Analyst: An arginine sits in a loop at this site, a positive charge beside strands rich in isoleucine and valine. The target is a CheW-like domain-containing protein from Clostridia.

Engineer: Our binder is a nanobody, with both chains numbered sequentially.

Target: MQELLNHQYIVFQILDEKYALKILDIYEIIKLQKITTVSNTKGFLEGVINLRGKIVPIVNVHKRFGIPSYKISKSTRIVVVKPRDEMIGIIVDGVNQVVKFKDVQPSLDIVSGIEGTYFEGMGVTSEGVVNIMNIDKVLYEE

Starting binder: QVQLQESGGGLVQPGGSLRLSCAASGTIIRENVMGWYRQAPGKERELVASIFRSGYTVYAESVEGRFTISRDNVKNTLYLQMNSLKPEDTAMYYCRDFDTNSWGQGTQVTVSS

The predicted pose of the binder on its target:
Amino acid sequence: MQELLNHQYIVFQILDEKYALKILDIYEIIKLQKITTVSNTKGFLEGVINLRGKIVPIVNVHKRFGIPSYKISKSTRIVVVKPRDEMIGIIVDGVNQVVKFKDVQPSLDIVSGIEGTYFEGMGVTSEGVVNIMNIDKVLYEE
Amino acid sequence: QVQLQESGGGLVQPGGSLRLSCAASGTIIRENVMGWYRQAPGKERELVASIFRSGYTVYAESVEGRFTISRDNVKNTLYLQMNSLKPEDTAMYYCRDFDTNSWGQGTQVTVSS
């Protein structure tokens, strides 16, 4: 928990809920592009994009979290992260501001119907709690 | 070797404006994530604005709507336009290249009546 307080985060939305990633973990933020579908992959993998000559897999976090389908909007973004030195994009419903949490609490066992193992903790703000995403668990855990 | 040199700081009255510059060498800022940090006396250094390779910009809540980060890729220079300055904006301001984890030496901004 103390380590999480020493970082600044970018806050983003999935449906009506706010989530966060460390800003230092974000490689790029882009508008939604056409995603090329890839056969015989995990159901939450939407496909790939070509980002300046590199093939980047795109994960649909709604599907990863088992959330009902959500419609694409003008605020939809792809957040590209580079865990394990590999670019992977996640589709989010919107990107908000940079924050630094004054307090961080342990994740609940279930967060809005999502297993708590996908989160490193909850950041406390004046407007409520923000779930800190564990990007390795989201992208790699079977 | 990466060198980042900030300039444009100074003393300004509340409500005033300043434009900070960060001249970069040994790195190509268009290819990197760049940002401006600040450190007020007795406080930790904090990110106030960042610009991603795509040109997407993000801001700390405390400066959103008042500060604008930008870059000139020809001059290889990062900027921070600071408008509607408040005493709370008084700090040493630092340029950072996130990809190389490089920092400038800082430029002082002082907002006082």

Analyst: Every structure and outcome here is predicted; none is measured.

Engineer: Would swapping valine 33 to proline and tyrosine 56 to arginine weaken or strengthen binding?

Analyst: Much weaker, by prediction, with no reliable pose. The binder's Val33 in CDR1 only grazes the target, while Tyr56 in CDR2 rests on target Ile29, Arg77 and Val95. Arginine could repel Arg77, or proline could distort CDR1.

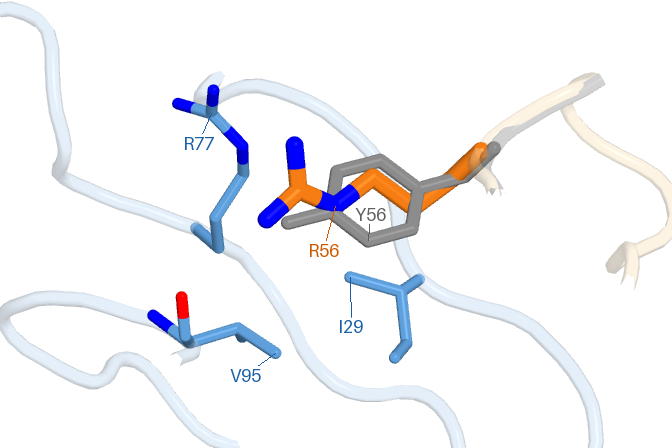
Tyrosine 56 to arginine near Ile29, Arg77 and Val95, with the old side chain gray, the new orange and target residues blue. Each close-up shows one of several predicted models, with close polar atoms joined by dashes; the text goes by what most predictions agree on, which may be fewer bonds.

Engineer: Tell me whether tyrosine 56 to phenylalanine with tyrosine 59 to glutamine affects binding.

Analyst: Predicted binding improves, making this the baseline. Phe56 keeps the same neighbors, and Gln59 in CDR2 keeps the backbone hydrogen bond with target Val98. The binder's Arg53 gains a backbone hydrogen bond to target Glu28. Shedding a hydroxyl may suit the greasy patch at 56, though either swap could be responsible.

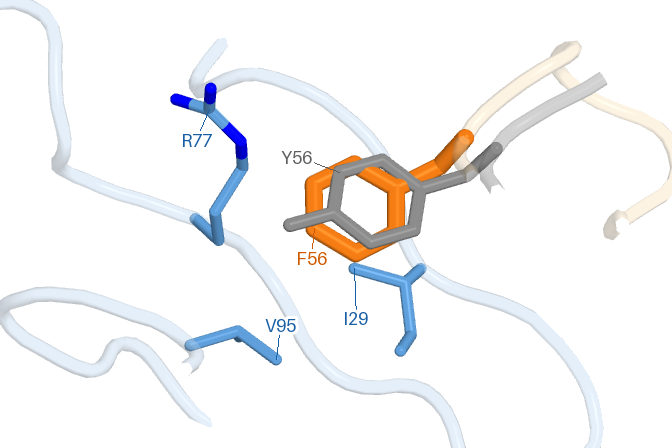
Tyrosine 56 to phenylalanine beside target Ile29, Arg77 and Val95.

Engineer: What's the verdict on arginine 53 to glutamine with threonine 100 to tyrosine?

Analyst: Unfavorable: weaker predicted binding. In CDR2, Gln53 lies against target Glu28 and Arg52 but loses arginine's hydrogen bonds to Tyr27 and Glu28. Position 100 in CDR3 makes no lasting contact either way, though an indirect effect is possible.

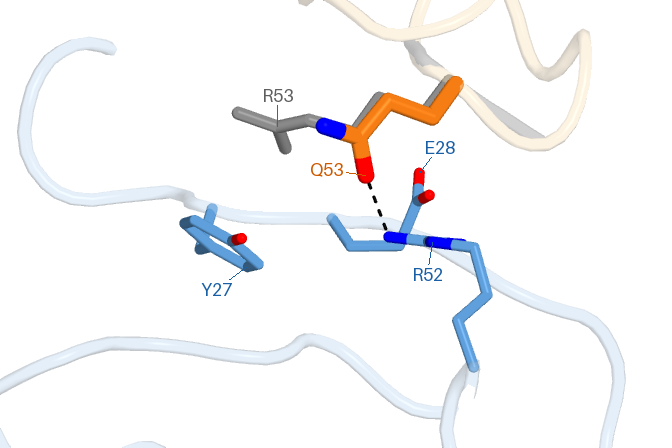
Arginine 53 to glutamine near target Tyr27, Glu28 and Arg52.

Engineer: Are phenylalanine 52 to tyrosine and phenylalanine 56 to tryptophan a help, a hindrance or neither?

Analyst: A large predicted hindrance, leaving no credible pose. In the baseline, Phe52 of CDR2 lies along target Ile26 through Ile29. Both swaps add bulk and a polar group, which these contacts may not accommodate.

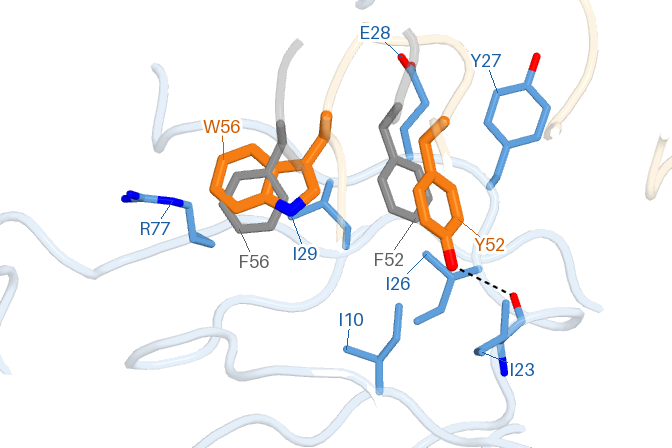
Phenylalanine 52 to tyrosine and phenylalanine 56 to tryptophan near target Ile26, Ile29 and Arg77.

Engineer: Is valine 33 to tyrosine with arginine 96 to valine tolerated?

Analyst: Yes, with predicted affinity about unchanged, so the baseline stays. Tyr33 brushes target Ile23, Leu24 and Ile26 instead of Tyr27, and position 96 in CDR3 loses its faint touch on Leu24. In the framework, Glu61 gains target Val99 while Leu47 loses Val98. Both swapped positions look peripheral.

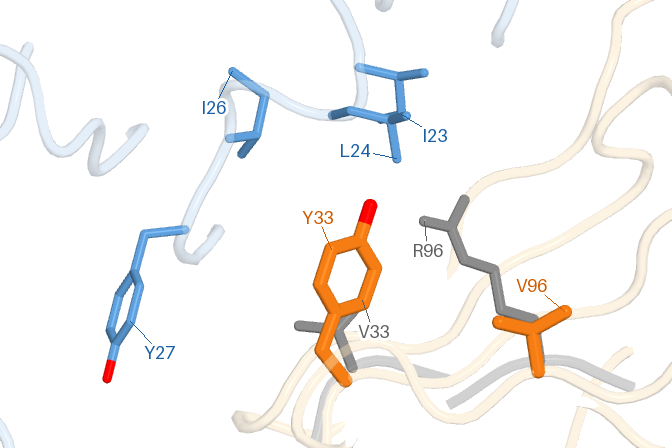
Valine 33 to tyrosine and arginine 96 to valine near target Ile23, Leu24, Ile26 and Tyr27.

Engineer: With arginine 53 to serine and glutamine 59 to glutamate, would the complex be more or less stable?

Analyst: About equally stable in the model, so neither is kept. Ser53 only skims target Glu28 and Arg52, suggesting arginine's hydrogen bonds are dispensable, perhaps offset by repulsion from Arg52. Glu59 retains the backbone bond to target Val98.

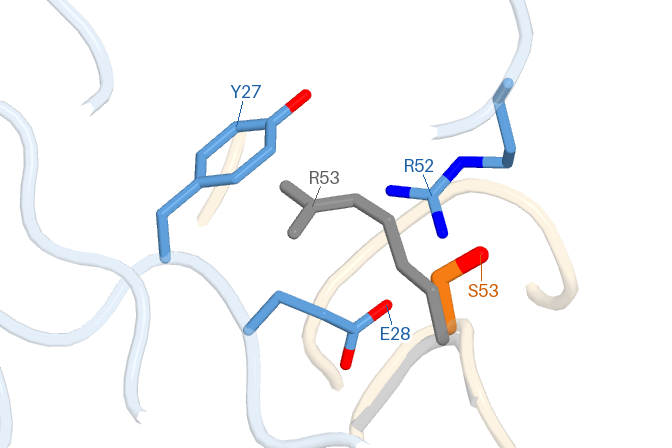
Arginine 53 to serine near target Tyr27, Glu28 and Arg52.

Engineer: Would arginine 53 to leucine with glutamine 59 to leucine bind weaker or stronger?

Analyst: Weaker, the prediction says. Leu53 touches only target Arg52, without hydrogen bonds, while Leu59 holds the backbone link. A greasy side chain may be a poor neighbor for that charged residue.

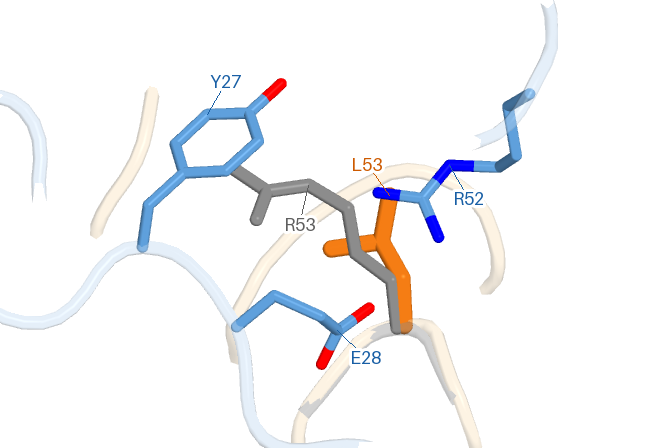
Arginine 53 to leucine near target Tyr27, Glu28 and Arg52.

Engineer: Do arginine 53 to tryptophan and phenylalanine 56 to isoleucine affect binding?

Analyst: They seem to: modelled binding weakens. Trp53 trades target Tyr27 for Leu51, and Ile56 leaves Val95 for Ile30 and Lys31. The binder's Glu31 and Ser54 also gain contacts, but these apparently don't make up for what is lost.

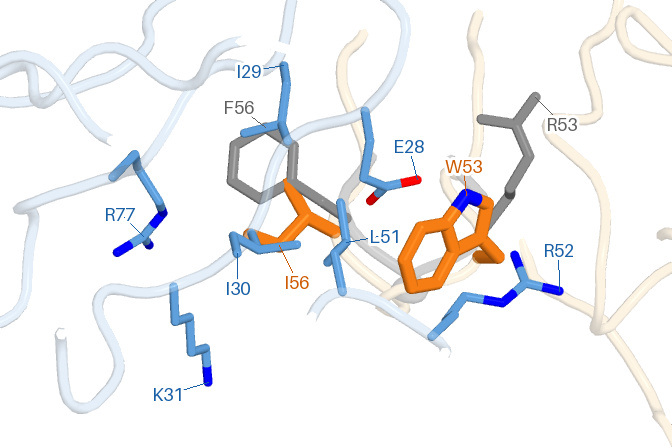
Arginine 53 to tryptophan and phenylalanine 56 to isoleucine near target Glu28, Ile29, Arg52 and Arg77.

Engineer: And the verdict on serine 54 to arginine with phenylalanine 98 to asparagine?

Analyst: Unfavorable, with weaker binding expected. Ser54 in CDR2 hydrogen-bonds to target Glu28 and the Ile29 backbone. Arginine keeps only its backbone bond to Glu28 and brings positive charge near target Arg52, a plausible cost. In CDR3, Asn98 loosens the contact with target Leu24.

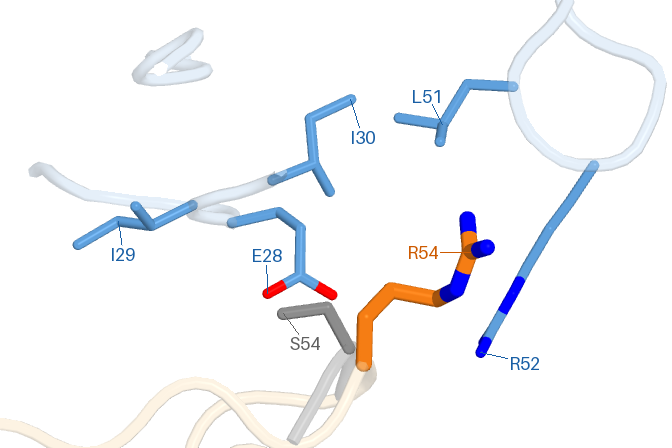
Serine 54 to arginine near target Glu28, Ile29, Ile30 and Arg52.

Engineer: Help or hindrance: serine 54 to asparagine with phenylalanine 56 to tyrosine?

Analyst: A major hindrance, as computed. Asn54 keeps the bond to target Ile29, but both it and Arg53 lose their bonds to Glu28. Tyr56 retains only Ile29. Since tyrosine reaches Arg77 and Val95 in the starting design, the larger residue at 54 may be shifting the loop.

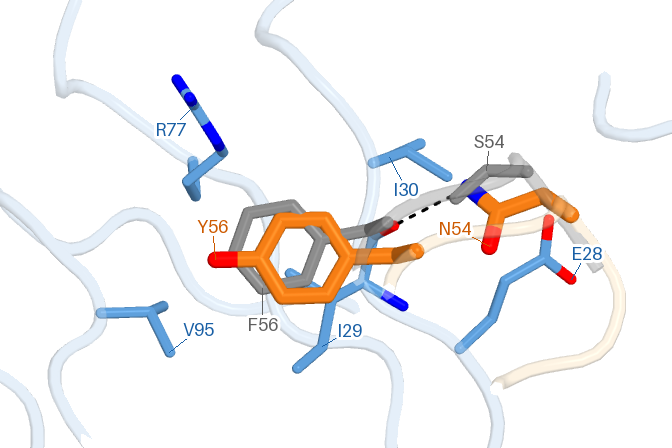
Serine 54 to asparagine and phenylalanine 56 to tyrosine near target Glu28, Ile29, Arg77 and Val95.

Engineer: Is arginine 53 to proline with phenylalanine 56 to leucine tolerated?

Analyst: No, predicted affinity falls sharply. Pro53 loses the hydrogen bonds to target Tyr27 and Glu28, and Leu56 lets go of Arg77 and Val95. Proline constrains the backbone and leucine lacks a broad flat face; either could matter.

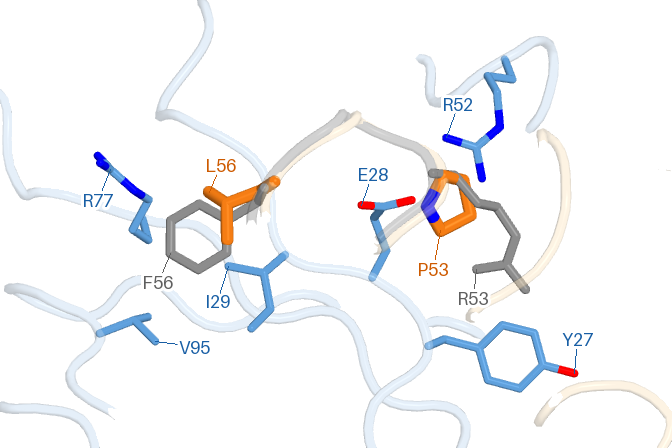
Arginine 53 to proline and phenylalanine 56 to leucine near target Glu28, Ile29, Arg52 and Val95.

Engineer: Would arginine 53 to lysine with phenylalanine 98 to serine make the complex more or less stable?

Analyst: More stable, by prediction, and both swaps enter the baseline. Yet Lys53 loses arginine's hydrogen bonds and still sits by the like-charged target Arg52, while Ser98 releases Leu24. The binder's Glu61 picks up target Val99, but the contacts don't really explain the gain.

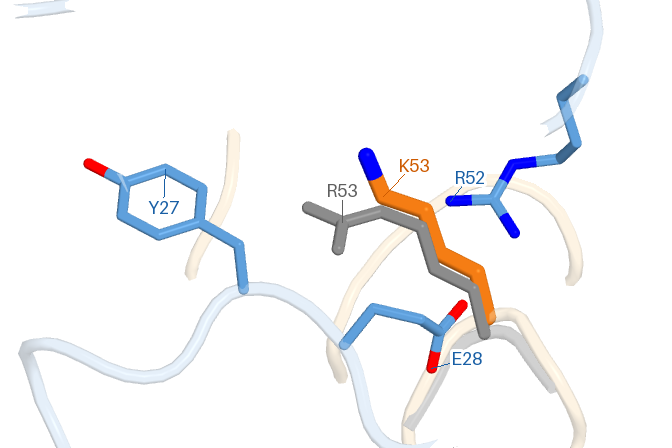
Arginine 53 to lysine near target Tyr27, Glu28 and Arg52.

Engineer: Weaker or stronger with lysine 53 to arginine and serine 54 to isoleucine?

Analyst: Far weaker, the model suggests, with no trustworthy pose. Arginine is compatible with earlier poses, so suspicion falls on Ile54, whose branched side chain cannot replace serine's hydrogen bonding to target Glu28 and Ile29.

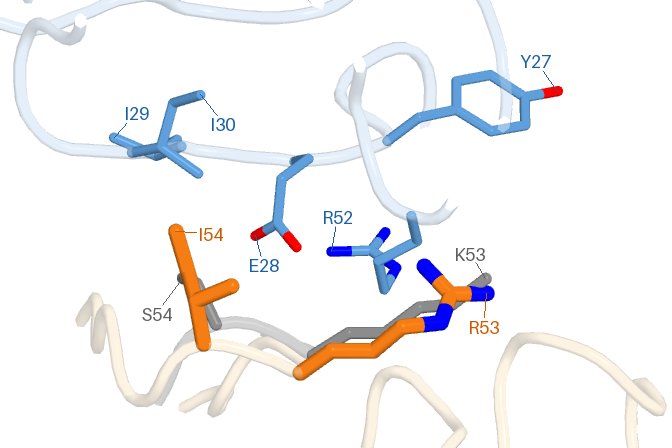
Serine 54 to isoleucine and lysine 53 to arginine, laid onto the earlier design's pose near target Glu28, Ile29 and Arg52.

Engineer: Does lysine 53 to glutamine with glutamine 59 to tyrosine affect binding?

Analyst: Not appreciably in the prediction, so the baseline stands. Gln53 replaces a like-charge encounter with a hydrogen bond to target Arg52. Tyr59 keeps the backbone bond, while the binder's Glu61 loses target Val99. These effects might cancel.

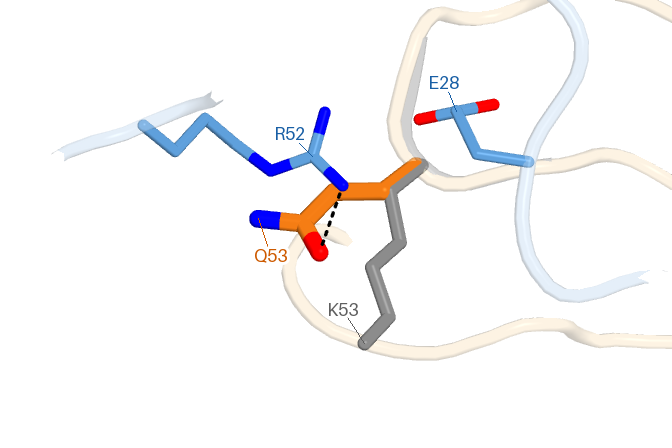
Lysine 53 to glutamine near target Glu28 and Arg52.

Engineer: Your verdict on valine 33 to alanine with phenylalanine 56 to leucine?

Analyst: Very unfavorable: predicted binding is much weaker and the pose uncertain. Val33 merely brushes target Tyr27, so losing the ring against Ile29, Arg77 and Val95 seems the likelier cause, though alanine could unsettle CDR1.

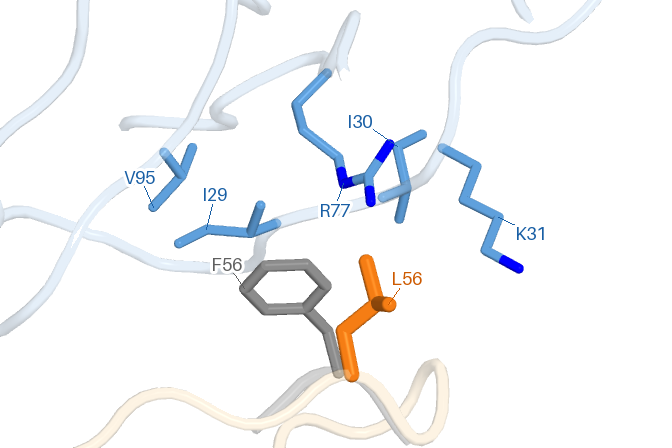
Phenylalanine 56 to leucine near target Ile29, Arg77 and Val95.

Engineer: Are valine 33 to threonine and lysine 53 to glutamine a help, a hindrance or neither?

Analyst: A predicted help, and both are kept. Thr33 grazes target Tyr27 just as valine does. Gln53 again hydrogen-bonds to target Arg52 without repelling it. That chemistry makes sense, but glutamine's outcome varies with the accompanying swaps, so it cannot take sole credit.

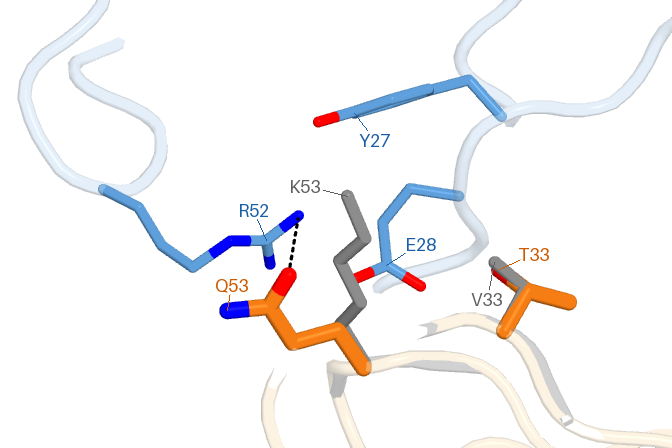
Lysine 53 to glutamine and valine 33 to threonine near target Tyr27, Glu28 and Arg52.

Engineer: Which design comes out best overall?

Analyst: This one, carrying Thr33, Gln53, Phe56, Gln59 and Ser98. It has a confident pose and is predicted to bind far better than the start: QVQLQESGGGLVQPGGSLRLSCAASGTIIRENTMGWYRQAPGKERELVASIFQSGFTVQAESVEGRFTISRDNVKNTLYLQMNSLKPEDTAMYYCRDSDTNSWGQGTQVTVSS

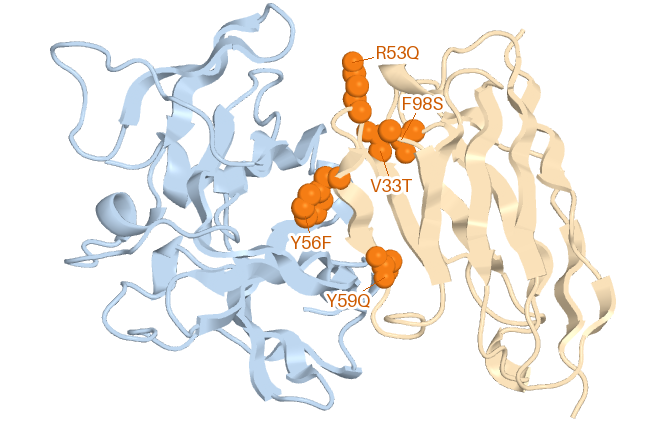
The whole final complex, with the target pale blue, the binder pale orange and side chains differing from the start as orange spheres.

Engineer: So what does this target want?

Analyst: The predictions favor an interface carried by CDR2. It has Phe52 along target Ile26 through Ile29, a small Ser54 hydrogen-bonding to Glu28 and Ile29, and Phe56 across Ile29, Arg77 and Val95. The binder's Leu47 and Val58 add hydrophobic packing around target Val98, and position 59 bonds to it through the backbone with varied side chains. At 53, polar residues fare best, with glutamine pairing with target Arg52. CDR3 needs little direct contact.

Although every step combines swaps, the predictions argue against enlarging Ser54, replacing Phe56 with a charged, aliphatic or bulkier residue, putting greasy side chains at 53, or introducing proline at 33 or 53.